# Fitting an antibody to the acidic and oily faces of a PqqD protein

A surface that sets carboxylates beside hydrophobic side chains poses an awkward chemical problem. Covering the oily parts releases water, which is favorable, but covering the acids strips away water they would rather keep. The site studied here, on a PqqD family protein from Agromyces, had both: an acidic loop ran into a helix that began with glutamates and continued through aromatic and aliphatic residues.

The binder was an antibody Fv, and each design made one or two substitutions in the incumbent, the best design up to that point. No binding experiment backs any of what follows; the structures and outcomes are all predictions.

Target sequence: MRYALAADVGLEASGDAIYLAPLPDGPILALDGVAALIFTEATQGNREHLVDRVVAQVDGPVEEIAFHVDAFVHDLVARGLLVEEAA

Starting Fv: VH: QVQLVQSGAEVKKPGASVKVSCKASGYSFTNDKMNWMRQAPGQGLEWMGWILTDLGITKYADKFQGRVTFTLDTSISTAYMELSRLRSDDTAVYYCARSKSLLGILDYWGQGTLVTVSS VL: DVVMTQSPLSLPVTLGQPASISCRSSQSLLDSNGKTELHWYLQKPGQSPQLLIYKVSNRESGVPDRFSGSGSGTDFTLKISRVEAEDVGVYYCMQVVRFPPTFGQGTKLEIK

Modelled complex:
Amino acid sequence: MRYALAADVGLEASGDAIYLAPLPDGPILALDGVAALIFTEATQGNREHLVDRVVAQVDGPVEEIAFHVDAFVHDLVARGLLVEEAA
Amino acid sequence: QVQLVQSGAEVKKPGASVKVSCKASGYSFTNDKMNWMRQAPGQGLEWMGWILTDLGITKYADKFQGRVTFTLDTSISTAYMELSRLRSDDTAVYYCARSKSLLGILDYWGQGTLVTVSS
Amino acid sequence: DVVMTQSPLSLPVTLGQPASISCRSSQSLLDSNGKTELHWYLQKPGQSPQLLIYKVSNRESGVPDRFSGSGSGTDFTLKISRVEAEDVGVYYCMQVVRFPPTFGQGTKLEIK
């Protein structure tokens, strides 16, 4: 199982930031820092190890990181920016 | 320089609600957690919960679930804590404190807001 | 909830002498990633808490080197090698390993 960008969403990466927008006229969501990291890891690998991949790159408490990652990805799915796919 | 400035002291009756503000300056008000703690007179610190400043998603300690609400106004870099159905044992100094970038460390604290609940 | 127990609760110290504060957790604070999110805060009289030591032994910027932290598992210690007047206040340990984060009950350091 993995996450993918929804079909009607534009993506632009610039420097350390990621910009998402529902096409053609949706509002732009800018992701930077940890938000950009979570988005990148969510779309670039399997869901089962998403938290582990983020924890490996962020020096903080594992349970709080796990909750933040799950909440963030769930919110992007609820906004229609990400979709869940079978691997 | 990072600063967290809280609203002034409040006196409330039992059954009322209180809303404390915490205005941030000196850093980007994004992708952090704003934590809320309280300290009853002569007692130690108690963690109440946090809010993610990017998405407004909250996590509350079980004790406060159903009575506390954290909100944000990102246009003025301000977090709010509202506690409802106040009781006399809610008398405390309430603190906001940030934790930077998932680090779990409370590196900057507000000055505290005394809330007194008396009949 | 993880219970954090500090001792002593009251610590009178002569200026220039060492001080040691114990913090014991009801569960191991070694997380699944081999880290320990145990932090120390000082609340000086009339002030809000301030960070002293993070992740057991790391001094926050601006904290004098007379402060040191150590420990593992369930037993942690904050040491002050030579107490100064500015060290007066209440010291708290805090764990952020298991939800919810919890504080010790505090150790009040006073000059006698």

Numbering runs sequentially along each chain and follows no antibody scheme. Binder residues are marked heavy-chain or light-chain, and unmarked residues belong to the target.

## Around P61 and the helix that follows

The first design made the substitution light-chain V96K in CDR-L3, where the valine rested against the target's P61 and E64. Predicted binding was weaker, and the starting Fv remained the incumbent. The variant could not be placed reliably on the target. A lysine might have paired with E64, but its long, charged side chain may have fitted poorly beside the proline.

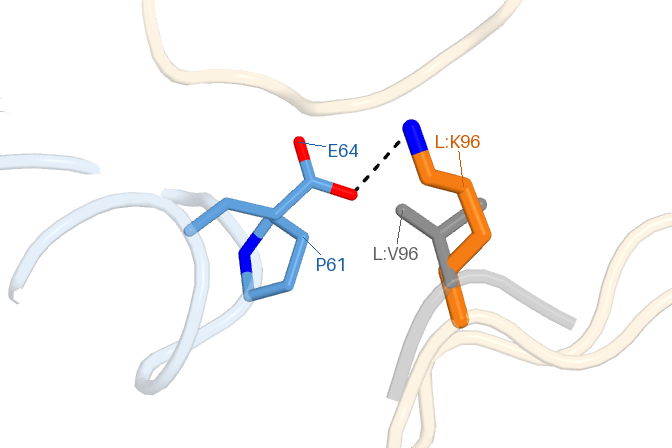
Light-chain V96K beside P61 and E64, with the old side chain in gray, the new one in orange and target residues in blue. In every panel, a dashed line is a polar contact in that particular model; a bond that most other predictions lack is treated as absent in the text.

Next, heavy-chain G104K replaced a CDR-H3 glycine that only grazed P61 and E64. This design scored below the incumbent and was dropped. Its binding geometry was uncertain, though a plausible explanation is that the loop needed either glycine's small size or its backbone freedom.

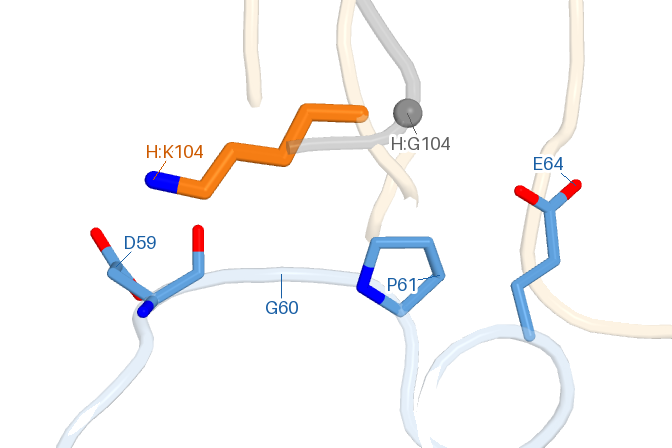
Heavy-chain G104K, overlaid on the incumbent's pose, with D59, G60, P61 and E64.

Heavy-chain I57L and light-chain K55N came together. The isoleucine lay against A71, while the lysine made a salt bridge with D59 and a hydrogen bond to its backbone. The modelled interaction got weaker, so neither was kept. No dependable structure emerged. Removing a positive partner for D59 could have been costly, but so could changing the side-chain branching next to A71.

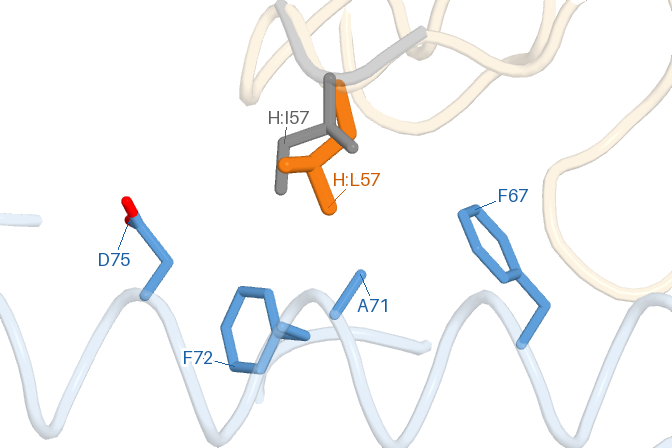
Heavy-chain I57L, overlaid on the incumbent's pose, with F67, A71, F72 and D75.

Another design combined heavy-chain T58I with heavy-chain L102T. The threonine just brushed F67, whereas the leucine nestled among V34, V58, I65 and H68. The pair was predicted to be harmful and was discarded. The new contacts could not be established, but a short, polar threonine would probably cover that largely hydrophobic patch less well than leucine. The other substitution may have contributed too.

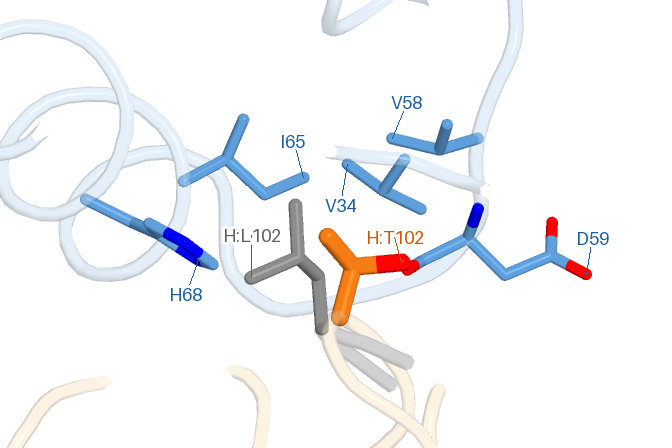
Heavy-chain L102T among V34, V58, D59, I65 and H68.

In CDR-H2, heavy-chain L52P replaced a leucine that leaned on H68. Predicted binding was weaker, and the incumbent stayed. There was no trustworthy model of the complex to inspect. Proline has less reach, lacks a backbone NH and restricts the chain, so it may have lost the histidine contact or distorted the loop.

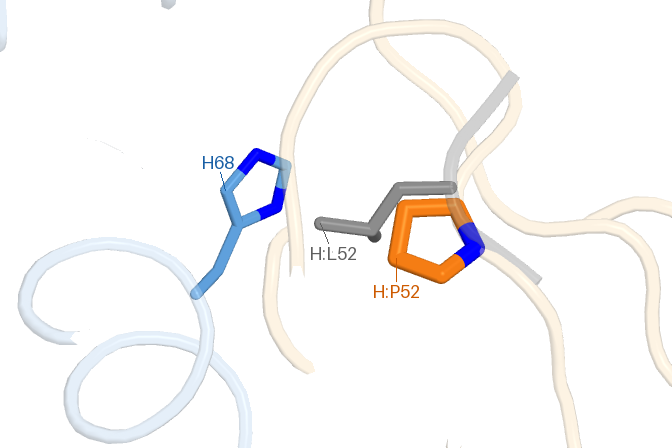
Heavy-chain L52P, overlaid on the incumbent's pose, next to H68.

Light-chain V96T returned to the valine against P61 and E64, exchanging a methyl group for a hydroxyl. The design scored below the incumbent and was set aside, again without a reliable placement. Threonine is close to valine in size, so bulk alone could not explain both results at this position. In the starting background, a nonpolar side chain seemed to be preferred.

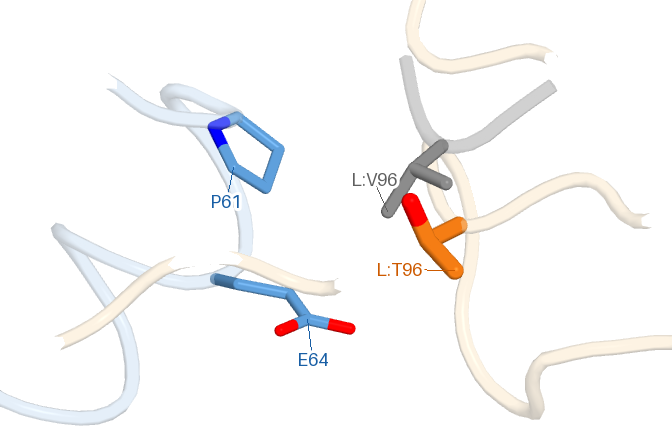
Light-chain V96T with P61 and E64.

## The D59 loop

Heavy-chain L103T was paired with light-chain E37Y. The leucine touched D59, and the glutamate lay against G60 and P61, close to the negative charge of D59. Predicted binding was far stronger, and this design became the incumbent.

The tyrosine kept the contact with G60 and P61 and formed hydrogen bonds to D59 and the G60 backbone, while the threonine only skimmed the loop. Elsewhere, heavy-chain N31 met D32, heavy-chain K33 hydrogen-bonded to H68, and heavy-chain W50 hydrogen-bonded to E64. The likeliest reading is that a repelling charge had given way to a neutral group able to satisfy the loop's polar atoms. Neither substitution was tested alone, however, so the credit belongs to the pair.

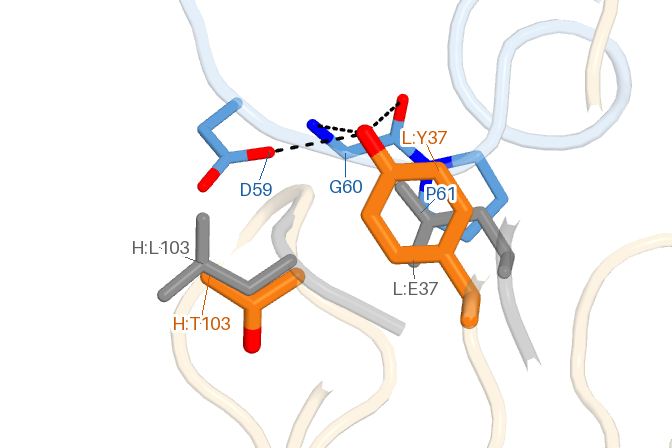
Light-chain E37Y and heavy-chain L103T around D59, G60 and P61.

## CDR-H2 and the aromatic face

Heavy-chain D54T altered an aspartate that made only glancing contact with A35. The modelled interaction got stronger, and the substitution was carried forward. The threonine sat at the fringe of L31 and F72, while heavy-chain L52 gained contact with F72 and heavy-chain N31 lost its packing against D32. The threonine's own contacts explained little, but removing a charge beside hydrophobic residues may have let the loop settle closer.

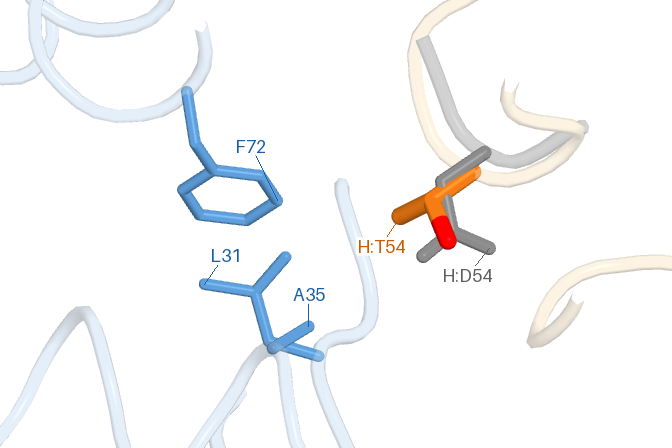
Heavy-chain D54T near L31, A35 and F72.

Heavy-chain L52Y then replaced the leucine, which by now touched both H68 and F72. This design scored above the incumbent and took its place. The tyrosine had the same partners, and light-chain F99 gained packing against E63, E64 and F67. A broad ring probably covered the histidine and phenylalanine better than leucine did, which would also fit the earlier result with the compact proline.

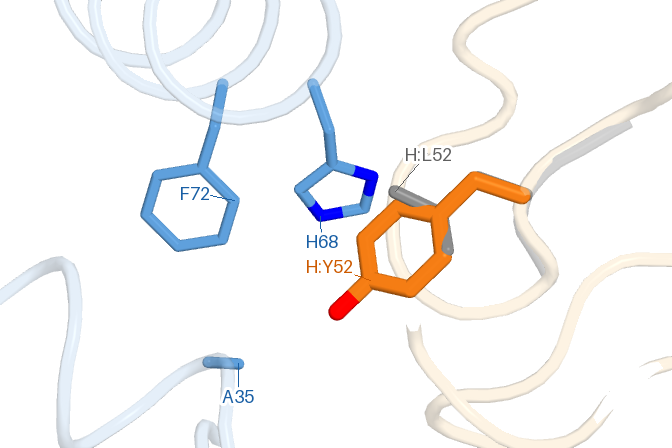
Heavy-chain L52Y with A35, H68 and F72.

## From V58 to F67

The next design made heavy-chain W50L and light-chain D31M. The tryptophan lay on F67, and the aspartate touched V62 and hydrogen-bonded to its backbone. Predicted binding was far weaker, and both were rejected.

The leucine no longer reached F67 and scarcely met E64. The methionine touched P61 and V62 but made no hydrogen bond. Nearby, heavy-chain Y52 traded F72 for E64 and F67, and heavy-chain K33 let go of H68. Losing the large ring may have rearranged its neighbors, although that cost could not be separated from the lost backbone bond.

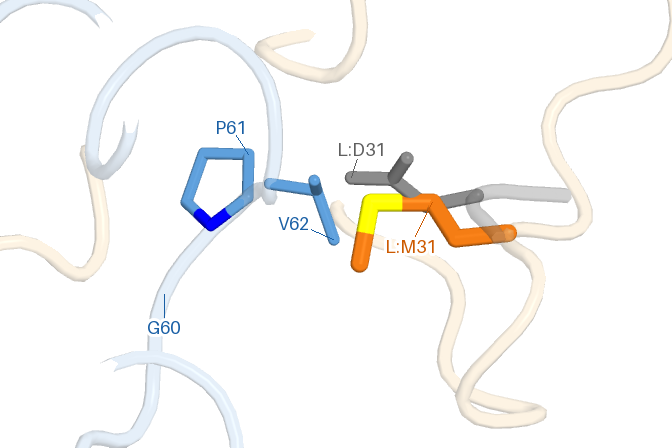
Light-chain D31M beside G60, P61 and V62.

Heavy-chain L102R was combined with light-chain K55N. The leucine occupied the patch formed by V34, V58, I65 and H68, and the lysine was paired with D59. Together the substitutions were predicted to be harmful, and the incumbent held. The arginine retained V34 and V58 but lost I65 and H68, while the asparagine had no lasting contact with the target. A charge in an oily patch and a missing salt bridge were both plausible causes.

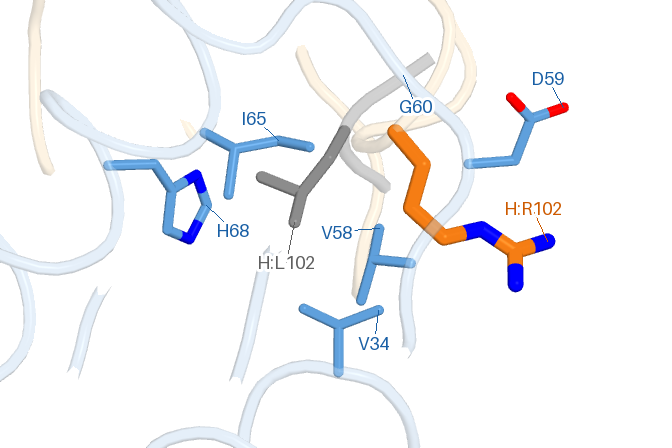
Heavy-chain L102R with V34, V58, D59, G60, I65 and H68.

Heavy-chain K59S shortened a lysine that rested on F67. The design scored about level with the incumbent and was not adopted. Serine still touched F67, although light-chain F99 lost its packing against E63, E64 and F67. Apparently neither the lysine's charge nor that extra packing was essential.

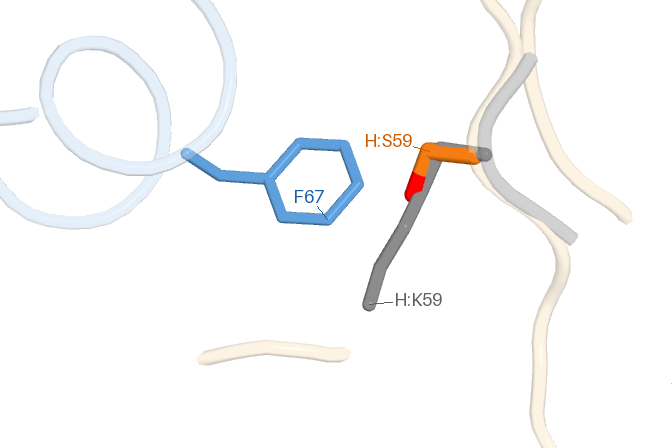
Heavy-chain K59S next to F67.

In CDR-L1, light-chain K35R changed another lysine that formed a salt bridge with D59. Predicted binding was essentially unchanged, so the lysine stayed. Arginine made the same bridge, suggesting that either positive group could serve.

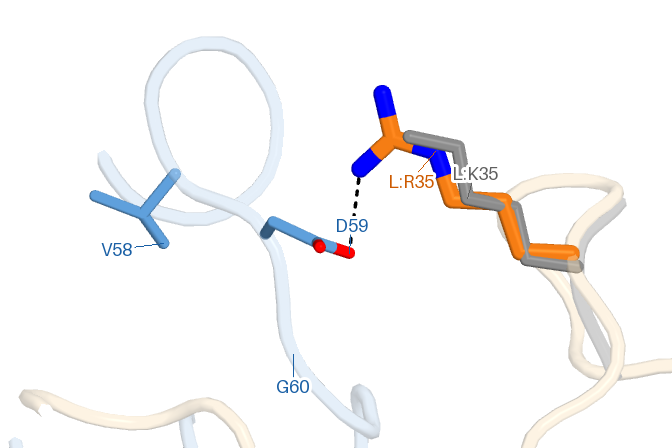
Light-chain K35R with V58, D59 and G60.

Heavy-chain T103S and light-chain R98Y followed. The threonine lightly touched D59, G60 and P61, and the arginine just reached E63. The pair was predicted to be harmless but offered no gain, leaving the incumbent in place. The serine remained at the margin of D59 and P61, and the tyrosine at that of E63, so both positions probably contributed little directly.

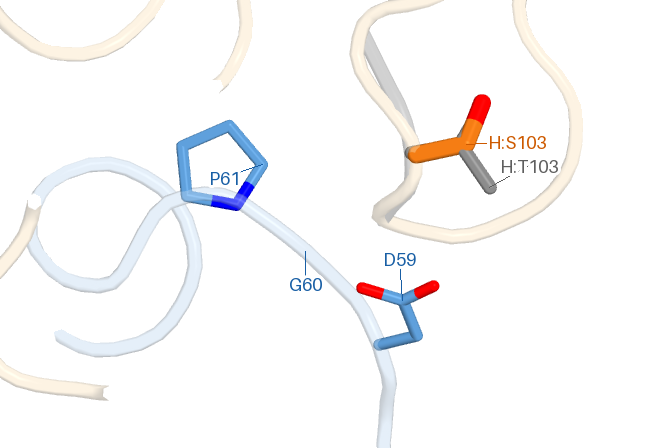
Heavy-chain T103S near D59, G60 and P61.

## Along the helix, from R79 back to P61

Heavy-chain L55I changed a leucine that contacted L29, F72, D75 and L76, and whose backbone hydrogen-bonded to R79. The modelled interaction held steady, and the leucine was retained. Isoleucine kept the backbone bond and exchanged packing against L76 for R79, while heavy-chain I57 gained contact with H68. This patch seemed to accept either branching pattern.

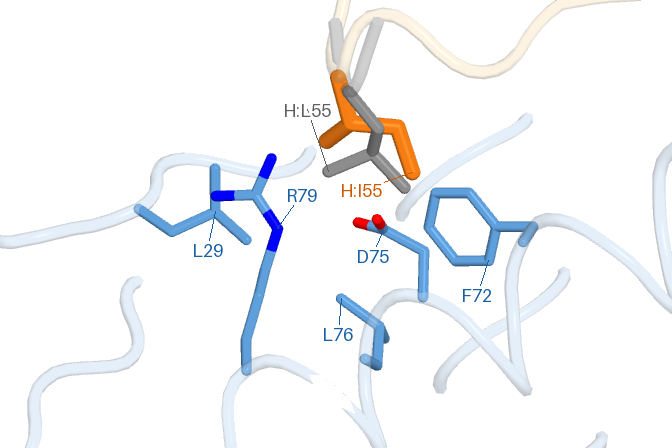
Heavy-chain L55I among L29, F72, D75, L76 and R79.

Heavy-chain K33Y came with heavy-chain L102G. The lysine made a salt bridge with E64 and a hydrogen bond to H68, and the leucine sat against V34, V58, I65 and H68. The design scored below the incumbent and went no further.

Tyrosine preserved the H68 bond but not the salt bridge, and glycine left the hydrophobic patch, merely grazing P61 and E64. Heavy-chain K59 picked up a bridge to E64 and heavy-chain T103 settled against D59, while light-chain F99 lost its packing. With E64 finding another partner, the vacated patch was a likely cost, though either substitution could have mattered.

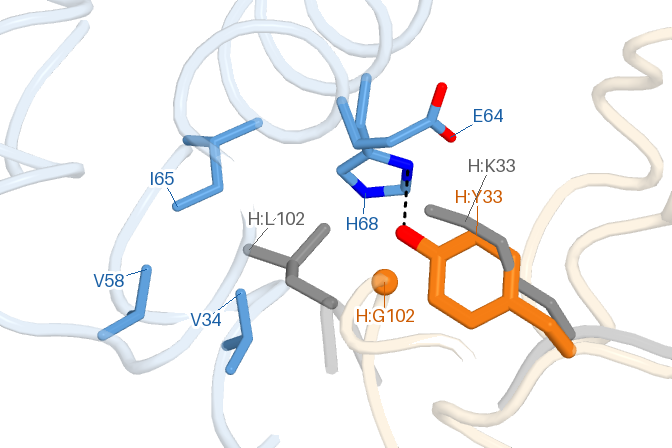
Heavy-chain L102G and heavy-chain K33Y with V34, V58, E64, I65 and H68.

Heavy-chain L55M put an unbranched side chain in place of the leucine against L29, F72, D75 and L76. Predicted binding was about the same, and the incumbent stood. Methionine gave up L29 but kept the rest, including the backbone bond to R79. As with isoleucine, a hydrophobic residue of similar size appeared sufficient.

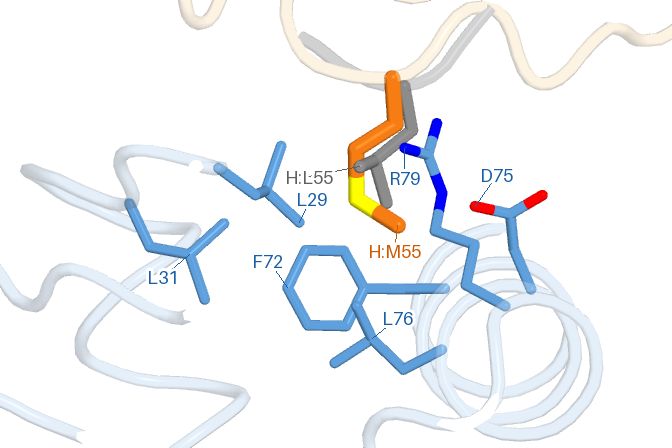
Heavy-chain L55M with L29, L31, F72, D75, L76 and R79.

Light-chain V96S replaced the CDR-L3 valine, which now packed only against P61. The design scored on a par with the incumbent and was not taken up. Serine made slight contact with P61, and heavy-chain N31 gained a hydrogen bond to the A35 backbone. Lysine and threonine had been predicted to be harmful here, but in the starting Fv. The later interface may have depended less on the valine, though the contacts did not settle the question.

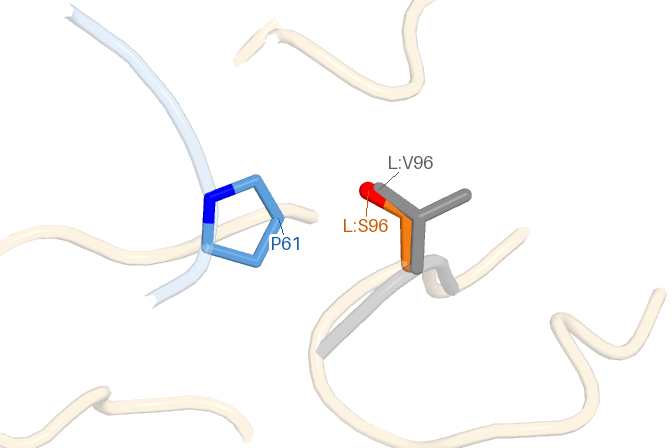
Light-chain V96S beside P61.

## The whole interface

The best design overall was the one completed by heavy-chain L52Y, which also carried heavy-chain D54T, heavy-chain L103T and light-chain E37Y. Its predicted binding was far stronger than that of the starting Fv, and its interface was modelled with confidence.

Final Fv: VH: QVQLVQSGAEVKKPGASVKVSCKASGYSFTNDKMNWMRQAPGQGLEWMGWIYTTLGITKYADKFQGRVTFTLDTSISTAYMELSRLRSDDTAVYYCARSKSLTGILDYWGQGTLVTVSS VL: DVVMTQSPLSLPVTLGQPASISCRSSQSLLDSNGKTYLHWYLQKPGQSPQLLIYKVSNRESGVPDRFSGSGSGTDFTLKISRVEAEDVGVYYCMQVVRFPPTFGQGTKLEIK

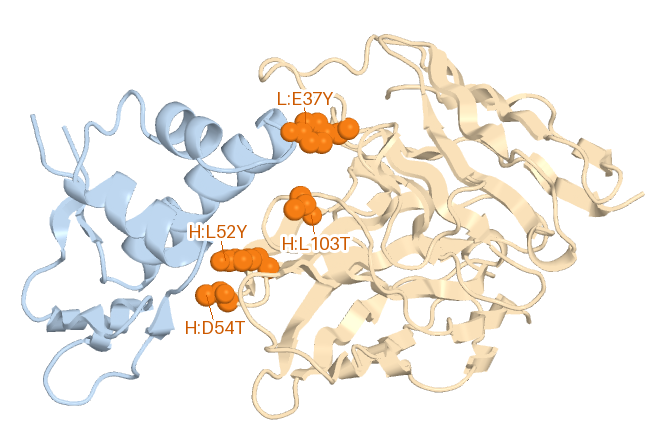
The whole final complex, with the target in pale blue, the binder in pale orange and side chains that differ from the start as orange spheres.

At the acidic loop, the predictions favored hydrogen-bond donors and well-placed positive charges: tyrosine at light-chain 37, lysine at light-chain 55, and lysine or arginine at light-chain 35. Just beyond it, the best model had light-chain D31 bonded to the V62 backbone and heavy-chain K33 linking E64 with H68.

On the hydrophobic surface, they favored aromatic rings at heavy-chain 50 and 52 against F67, H68 and F72, with a neutral threonine nearby at heavy-chain 54. Heavy-chain 55 accepted leucine, isoleucine or methionine. Leucine was the preferred residue at heavy-chain 102, although the evidence there came only from paired substitutions, as it did for heavy-chain 33 and 50 and light-chain 31, 37 and 55.

The predictions argued against an acid facing D59, proline at heavy-chain 52, and small or charged replacements for heavy-chain L102. Nor did they reward positive charge everywhere, since lysine was disfavored at light-chain 96 and heavy-chain 104 despite the nearby E64. The favored binder gave the target's acids specific polar partners and kept its oily patches covered with aromatic and aliphatic side chains.